Side-chain choices in a minibinder against a DUF2505 protein

The target is a DUF2505 domain-containing protein from Myxococcota, and the sequence used here may be just one domain of it. The site is a largely hydrophobic surface formed by helices, strands and loops.

Target sequence: MAKFTLKNIFETDKDTFWAKVFFDEEYNRRLYLEALGFKGYELLELKELPGGVRTRRIRTEPKSEAPAVVTKLIGGDISYTEEGRWDPSTGIWKYTITTSKLSDKISIAGTFWVEPRGDKRIERICENDIQVKIFGVGGTVEGFIEKTTRDSYAKTEAFTNAFIREKGL

Starting binder, a helical chain of 72 residues: MSSRRRLERLRRRARRGFSDEARRARELTEEELEELLEEFKEEDEELVEVVIAMAMFGSAEEVKWFIFALKQ

Modelled complex:
């Protein structure tokens, strides 16, 4: 079980972040395909429910760095399906990620929210919860997921702030 | 060697650190990796699942290190 907190600084306000950045299709497509280098991104579903609650499902395809023989062993495409729910009464986004392989052994979940840190400045606080149920090596795989998540969050911060500036947000 | 013993050995080695084995693992050829993976596949499909889990999230060097260390 790996639980860790990541923080980002975004140069916008809370209302703008939720209204014009986080759920924006151009933002998400460019985040995954351009900033994170994924080979696939697809919005599966975006719903608005009573009370202003929003749910979203997306499918993404990371770019594999594994040796060719290992990629062949996997025998198919690797993809992630992220499902999440945002509740405007709490300001919290809660999500899970299901992997296309080993979904019965890999659990990836988290929550995040934003806090004001001055004029046009918010801090996003993300609490991640990762569990890999593989005897003997689950902690090692969890460590790789944590490292990859930390690296992705750094790229996300840089891209998000560039997007905010580009759009005048 | 049983898959349980391999995994227990790997867990102990992971706690000690990986620097010496990382350099040696980098030198593994694709052919050598394929041979090791076939050995794991014949021994226990759980070893293959472990390799897949590492490959989903690790760099190429980390995956090669893992395969090398698992063989030890």
């Amino acid at each position: 079980m790996a639980k860790f907190t990541l923080k980002n600084i975004f140069e916008t306000d809370k209302d703008t972040f939720w209204a014009k950045v986080f759920f924006d299709e151009e933002y998400n497509r460019r985040l995954y395909l351009e900033a994170l280098g994924f080979k696939g991104y697809e919005l599966l579903e975006l719903k608005e429910l009573p009370g202003g609650v929003r749910t979203r499902r997306i499918r993404t395809e990371p770019k594999s760095e594994a040796p060719a023989v290992v990629t062949k062993l996997i025998g198919g495409d690797i993809s992630y399906t992220e499902e999440g729910r945002w509740d405007p009464s709490t300001g919290i986004w809660k999500y899970t990620i299901t992997t296309s392989k080993l979904s019965d052994k890999i659990s990836i979940a988290g929550t995040f929210w934003v806090e004001p840190r001055g004029d046009k400045r918010i801090e996003r606080i993300c609490e991640n919860d990762i569990q890999v149920k593989i005897f003997g090596v689950g902690g090692t795989v969890e460590g790789f997921i944590e490292k990859t998540t930390r690296d992705s969050y750094a790229k996300t911060e840089a891209f998000t702030n560039a997007f905010i500036r580009e759009k005048g947000l | 060697m049983s898959s349980r013993r391999r995994l227990e050995r790997l867990r102990r080695r992971a706690r000690r650190g990986f620097s010496d084995e990382a350099r040696r693992a980098r030198e593994l050829t694709e052919e050598e990796l394929e041979e090791l993976l076939e050995e794991f596949k014949e021994e226990d499909e759980e070893l293959v699942e472990v390799v897949i889990a590492m490959a989903m999230f690790g760099s190429a060097e980390e995956v090669k290190w893992f395969i090398f260390a698992l063989k030890q």

On the target, V69, V70, L73 and I74 form one helical patch, while T140, V141, F144, I145, K147 and T148 form another. Target strands contribute Y80 and I108, and its loops supply P67, L102, K105 and the stretch from I134 to V137. All structures and binding outcomes here are computed, not measured.

Each design adds replacements to the running best, initially the starting binder, and is compared with it. Residues belong to the binder unless identified as the target's.

If you try E8D+E34N+A60G, what outcome for binding do you anticipate? Essentially no change is predicted. Position 8 in helix 1 has no stable contact with either acid, and N34 in helix 3 rests on target V69 as the glutamate does. Position 60 in helix 5 only grazes the target loop around P67, before and after. The starting binder remains the running best.

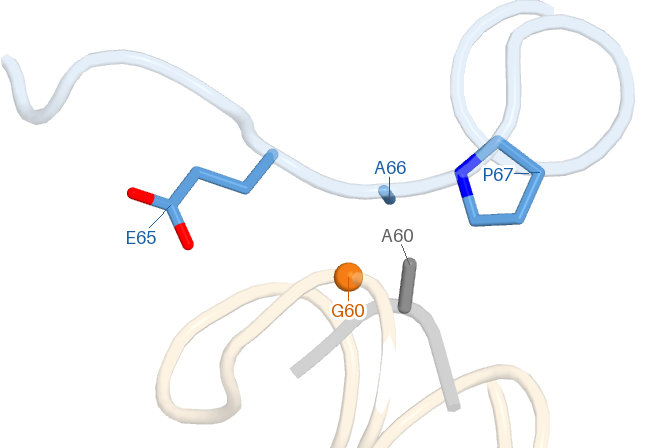
A60G beside target E65, A66 and P67, with the old side chain in gray, the new in orange and target residues in blue. Here and below, any dashes link polar atoms that lie close in one sampled model; the text goes by what most predictions agree on, which may be fewer bonds.

Does L7I+E49P favour or disfavour binding? It disfavours predicted binding. I7 keeps the contact with target V137, but proline at 49 in helix 4 gives up a salt bridge to target K105 and most of the packing on target L102. Proline has no charge and tends to disrupt helices, making it the likelier cause, though it is not tested alone.

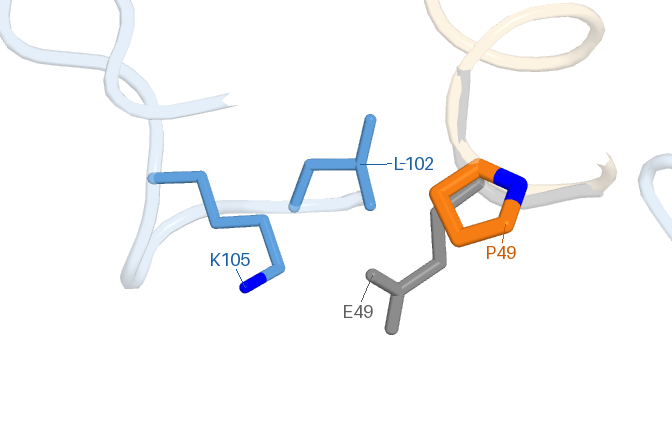
E49P with target L102 and K105.

Should you worry that E34D+F57R+E62A might wreck binding? Yes, binding is predicted to worsen greatly. The binder cannot be placed reliably, so its new contacts are unknown. In the running best, F57 in helix 4 lies against target Y80 and I145, while E34 and E62 meet target V69 and F144, respectively. A charge in the hydrophobic surroundings of F57 is a plausible problem, but any of the three replacements may contribute.

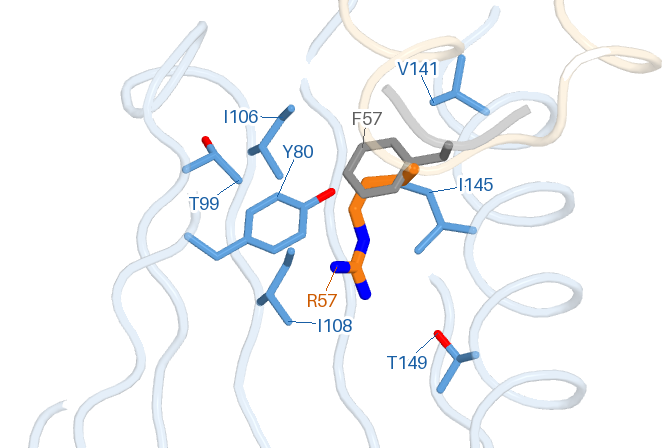
F57R with target Y80, I108, I145 and nearby residues.

What would you expect from L7V+E8L+F66I? Predicted binding stays about the same. In helix 1, V7 keeps target V137 and adds target F135 and G136, while L8 makes a new contact with target F135. In helix 5, I66 loses the phenylalanine's contact with target V137. Gains and losses may cancel, and the design is not kept.

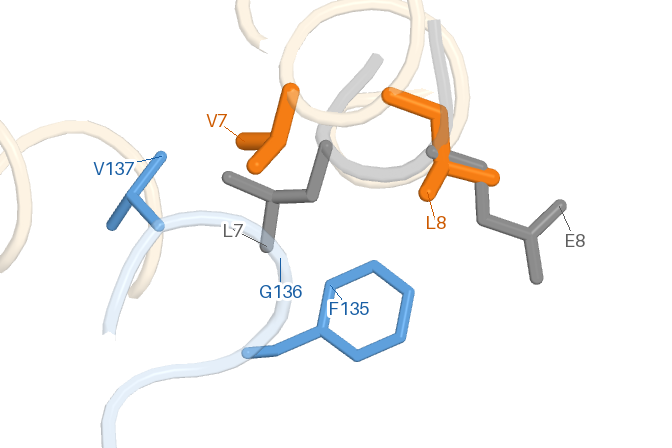
L7V+E8L with target F135, G136 and V137.

Does L7I+E30K+I52V help or hinder binding? It hinders binding in the prediction. K30 loses the glutamate's hydrogen bond to the backbone of target V69, and I7 shifts from target V137 to target F135 and G136. The smaller V52 in helix 4 still reaches target I74 and L102, but L37 and V48 both lose target L73. Together, the replacements may loosen the fit along that target helix.

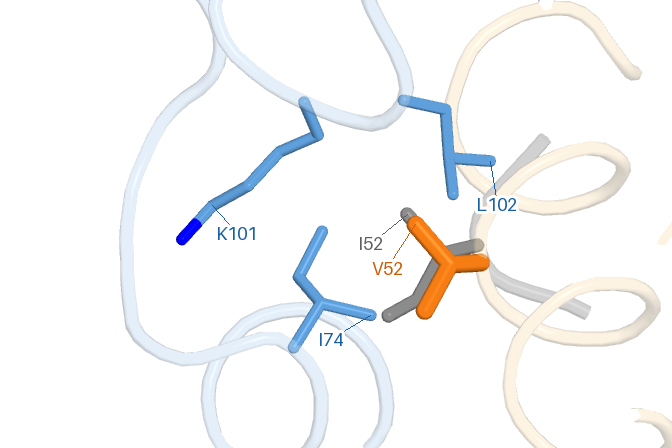
I52V with target I74, K101 and L102.

Is there reason to fear that E8L+V48F+F66V will spoil binding? No, it is predicted to enhance binding greatly. L8 gains target F135, and position 48 in helix 4 moves its contact from target L73 to target I74. E34 and E38 now pack against target L73, and K41 hydrogen-bonds to its backbone. V66 gives up target V137 and only brushes target F144.

The earlier design with E8L and a smaller residue at 66 is neutral, which suggests that the ring of F48 helps by filling hydrophobic space, although no design isolates it. All three replacements enter the running best.

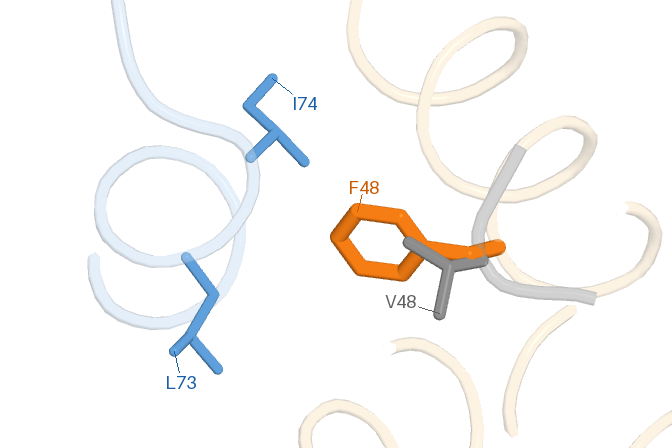
V48F with target L73 and I74.

If you try E30W+V50D+K64L, what do you anticipate? A large decline in predicted binding. No dependable bound structure emerges, so only the old contacts offer clues: E30 skims target V69, V50 in helix 4 sits against target I134, and K64 meets target P67. Burying aspartate beside an isoleucine would be costly, but its effect cannot be separated from the other two.

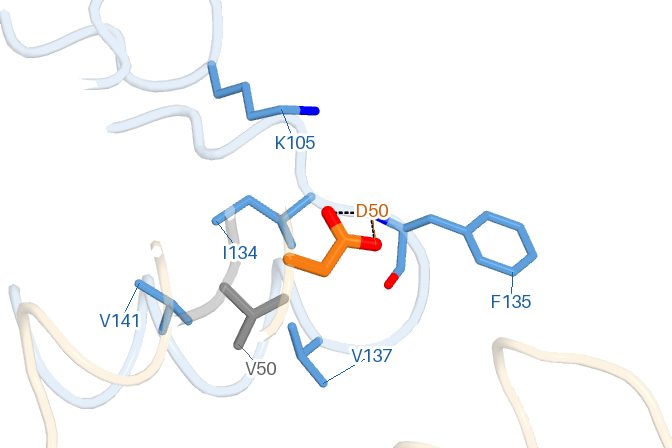
V50D with target K105, I134, F135, V137 and V141.

Is L33F+M54L+F57W favourable or unfavourable for binding? It is predicted to be strongly unfavourable. F33 adds target V70, L54 keeps target F144, and W57 adds target T99 and F144 to the phenylalanine's contacts. Elsewhere, E62 loses its salt bridge to target K147, and E34 leaves target L73. The larger rings may push the rest of the interface out of position even as they touch more of the target.

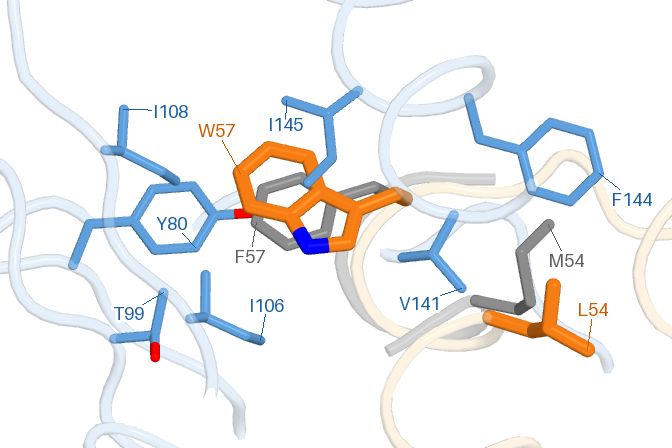
M54L+F57W with target Y80, T99, I108, F144, I145 and nearby residues.

Should you be concerned about L7V+E30D+I52V? Yes, predicted binding falls sharply. V7 trades target V137 for target G136, while L10 also loses target V137 and V50 shifts away from target I134. D30 rests on target V69, and V52 keeps the isoleucine's partners. Shortening three side chains may leave a looser fit, but the contacts do not single out a cause.

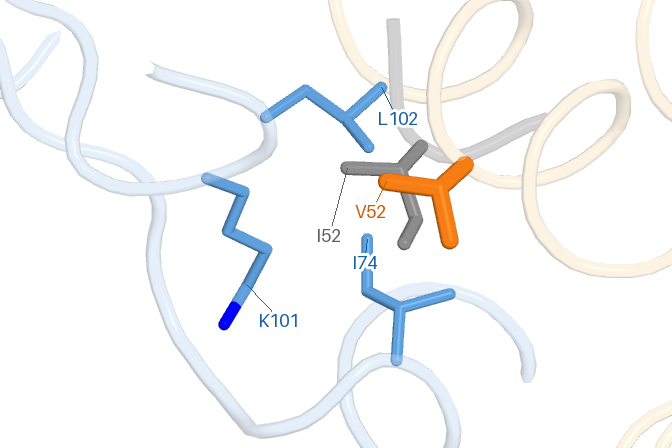
I52V beside target I74, K101 and L102.

What outcome would you expect from E30D+F48A+E49M? A decline in computed binding. A48 no longer reaches target I74, and E38 loses target L73. M49 still lies against target L102 and K105 but cannot form the salt bridge, while position 30 remains at the edge of target V69. Both the missing ring and the missing charge could contribute.

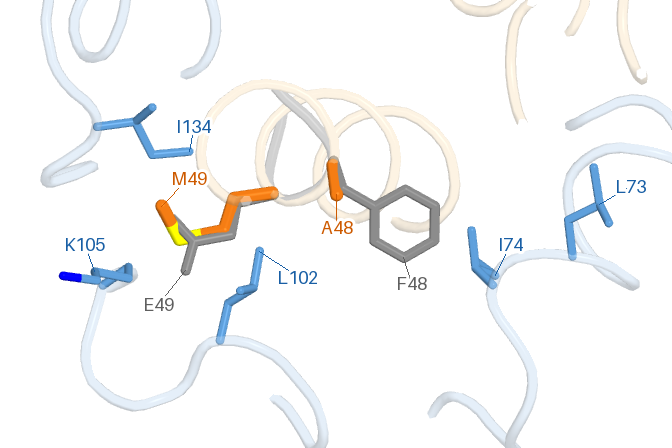
F48A+E49M with target L73, I74, L102, K105 and I134.

Does L37V+E49D favour or disfavour binding? It favours predicted binding. V37 in helix 3 keeps target L73 while releasing target V70. D49 preserves both the packing on target L102 and the salt bridge to target K105, and E45 now pairs with that lysine too. The shorter acid may let the two carboxylates share it more easily. Both replacements are carried into the running best.

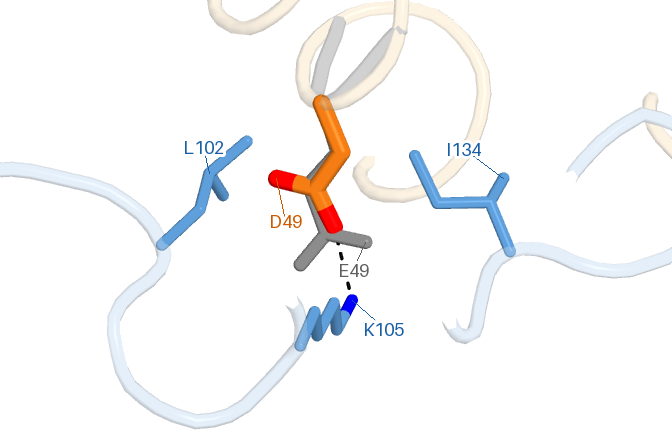
E49D with target L102, K105 and I134.

Should you worry that F48A+V66S might damage binding? Yes, binding is predicted to worsen. A48 loses target I74, S66 loses the valine's contact with target F144, and E38 again leaves target L73. Both designs containing F48A fare worse, which supports a role for a large side chain here, although each includes other replacements.

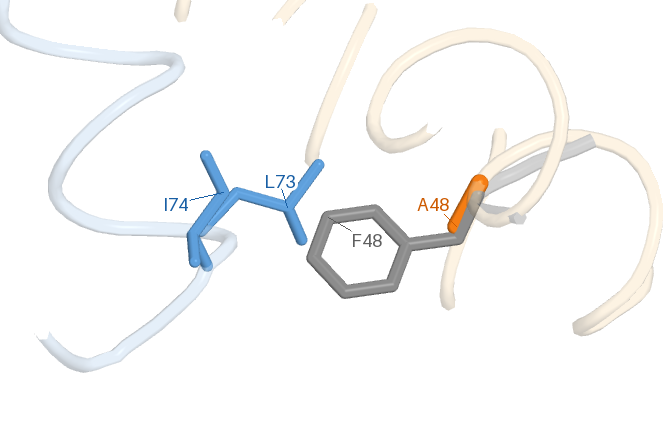
F48A with target L73 and I74.

If you make L7S+F57R, what do you expect? A steep decline in modelled binding. The small, polar S7 loses target F135 and V137, and L8 also comes off target F135. R57 keeps target Y80 and the backbone hydrogen bond to target T148, but loses target I108 and I145. Stripping hydrophobic packing from two parts of the interface probably explains the result.

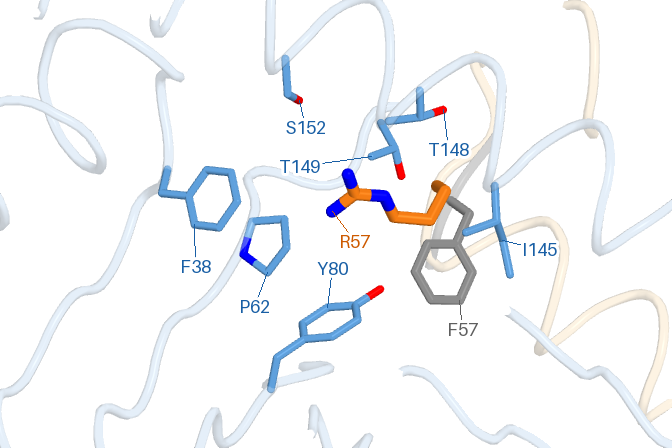
F57R with target Y80, I145, T148 and nearby residues.

Does E30L+E34A+E46D work for or against binding? It works for binding, according to the prediction. L30 and A34 in helix 3 both lie against target V69, a nonpolar partner that plausibly suits them better than it suits glutamate. In helix 4, E46 only grazes target I134 and F135, whereas D46 packs against target I134 and forms a salt bridge with target K105. Either region could supply the gain, and this design becomes the running best.

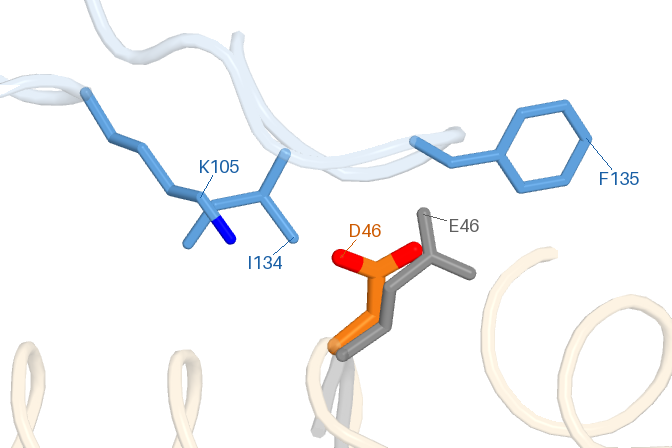
E46D with target K105, I134 and F135.

Is L7V+A14M a cause for worry? Yes, binding is predicted to be much worse. V7 retains target F135 and V137, and M14 in helix 1 reaches target T140 and F144, where alanine makes little contact. However, L10 loses target V137, A34 loses target V69, and D46 loses its salt bridge. Since L7V also appears in a neutral design, the bulky methionine may be shifting the binder, though the valine could matter in this background.

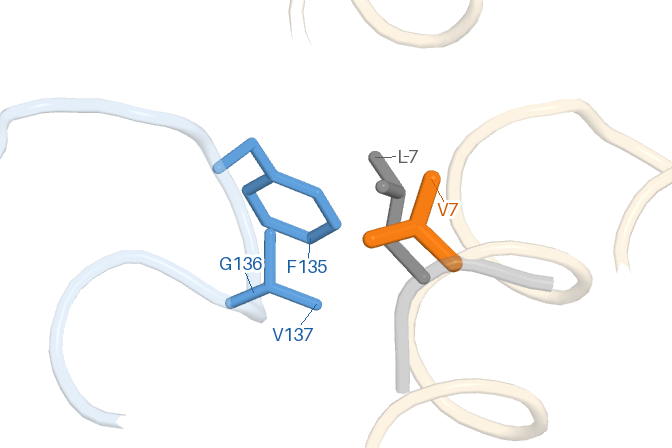
L7V with target F135, G136 and V137.

What do you anticipate from R11A+D49E+V50T? A decline in predicted binding. Position 11 stays on the fringe of the interface. E49 keeps a salt bridge to target K105, but D46 loses its own, and the more polar T50 moves from target I134 to target V137. This fits the idea that a shorter acid at 49 leaves room for its neighbours, though V50T may share the responsibility.

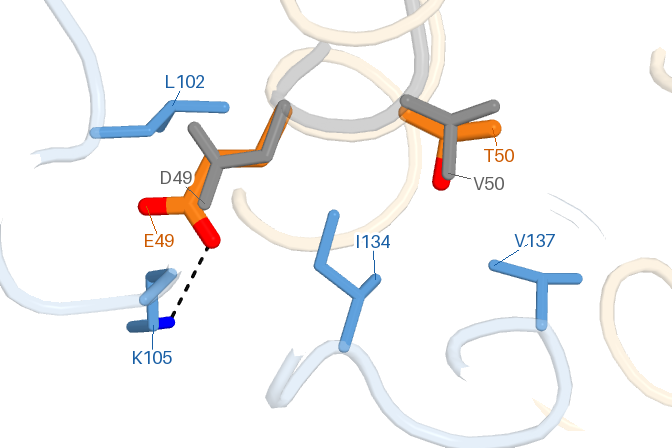
D49E+V50T with target L102, K105, I134 and V137.

The best design overall carries E8L+E30L+E34A+L37V+E46D+V48F+E49D+F66V. It is predicted to bind far better than the starting binder, and its interface is modelled with confidence.

Final sequence: MSSRRRLLRLRRRARRGFSDEARRARELTLEELAELVEEFKEEDEDLFDVVIAMAMFGSAEEVKWVIFALKQ

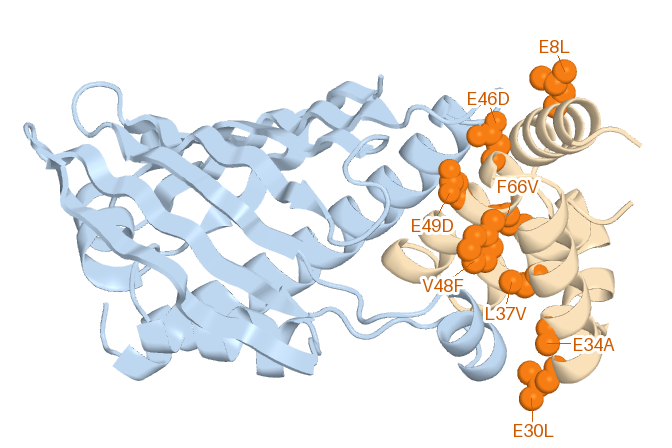
The final complex, with the target in pale blue, the binder in pale orange and side chains that differ from the start as orange spheres.

The predictions favour an interface centred on helix 4, with hydrophobic side chains of fitting size. F48 meets target I74, V50 meets target I134, I52 lies against target I74 and L102, and F57 sits among target Y80, I108 and I145. Beside them, the acids E45, D46 and D49 gather around target K105. Nonpolar residues support both flanks, with leucines at 7, 8 and 10 covering target F135 and V137, and L30 and A34 covering target V69.

Because the replacements come in groups, advice on any single position is an inference. The predictions argue against shrinking 48 or 52, removing the acid at 49, placing polar residues at 7 or 50, and putting arginine at 57. They also favour restraint with bulk, since the designs containing W57 or M14 gain local contacts while losing packing and a salt bridge elsewhere.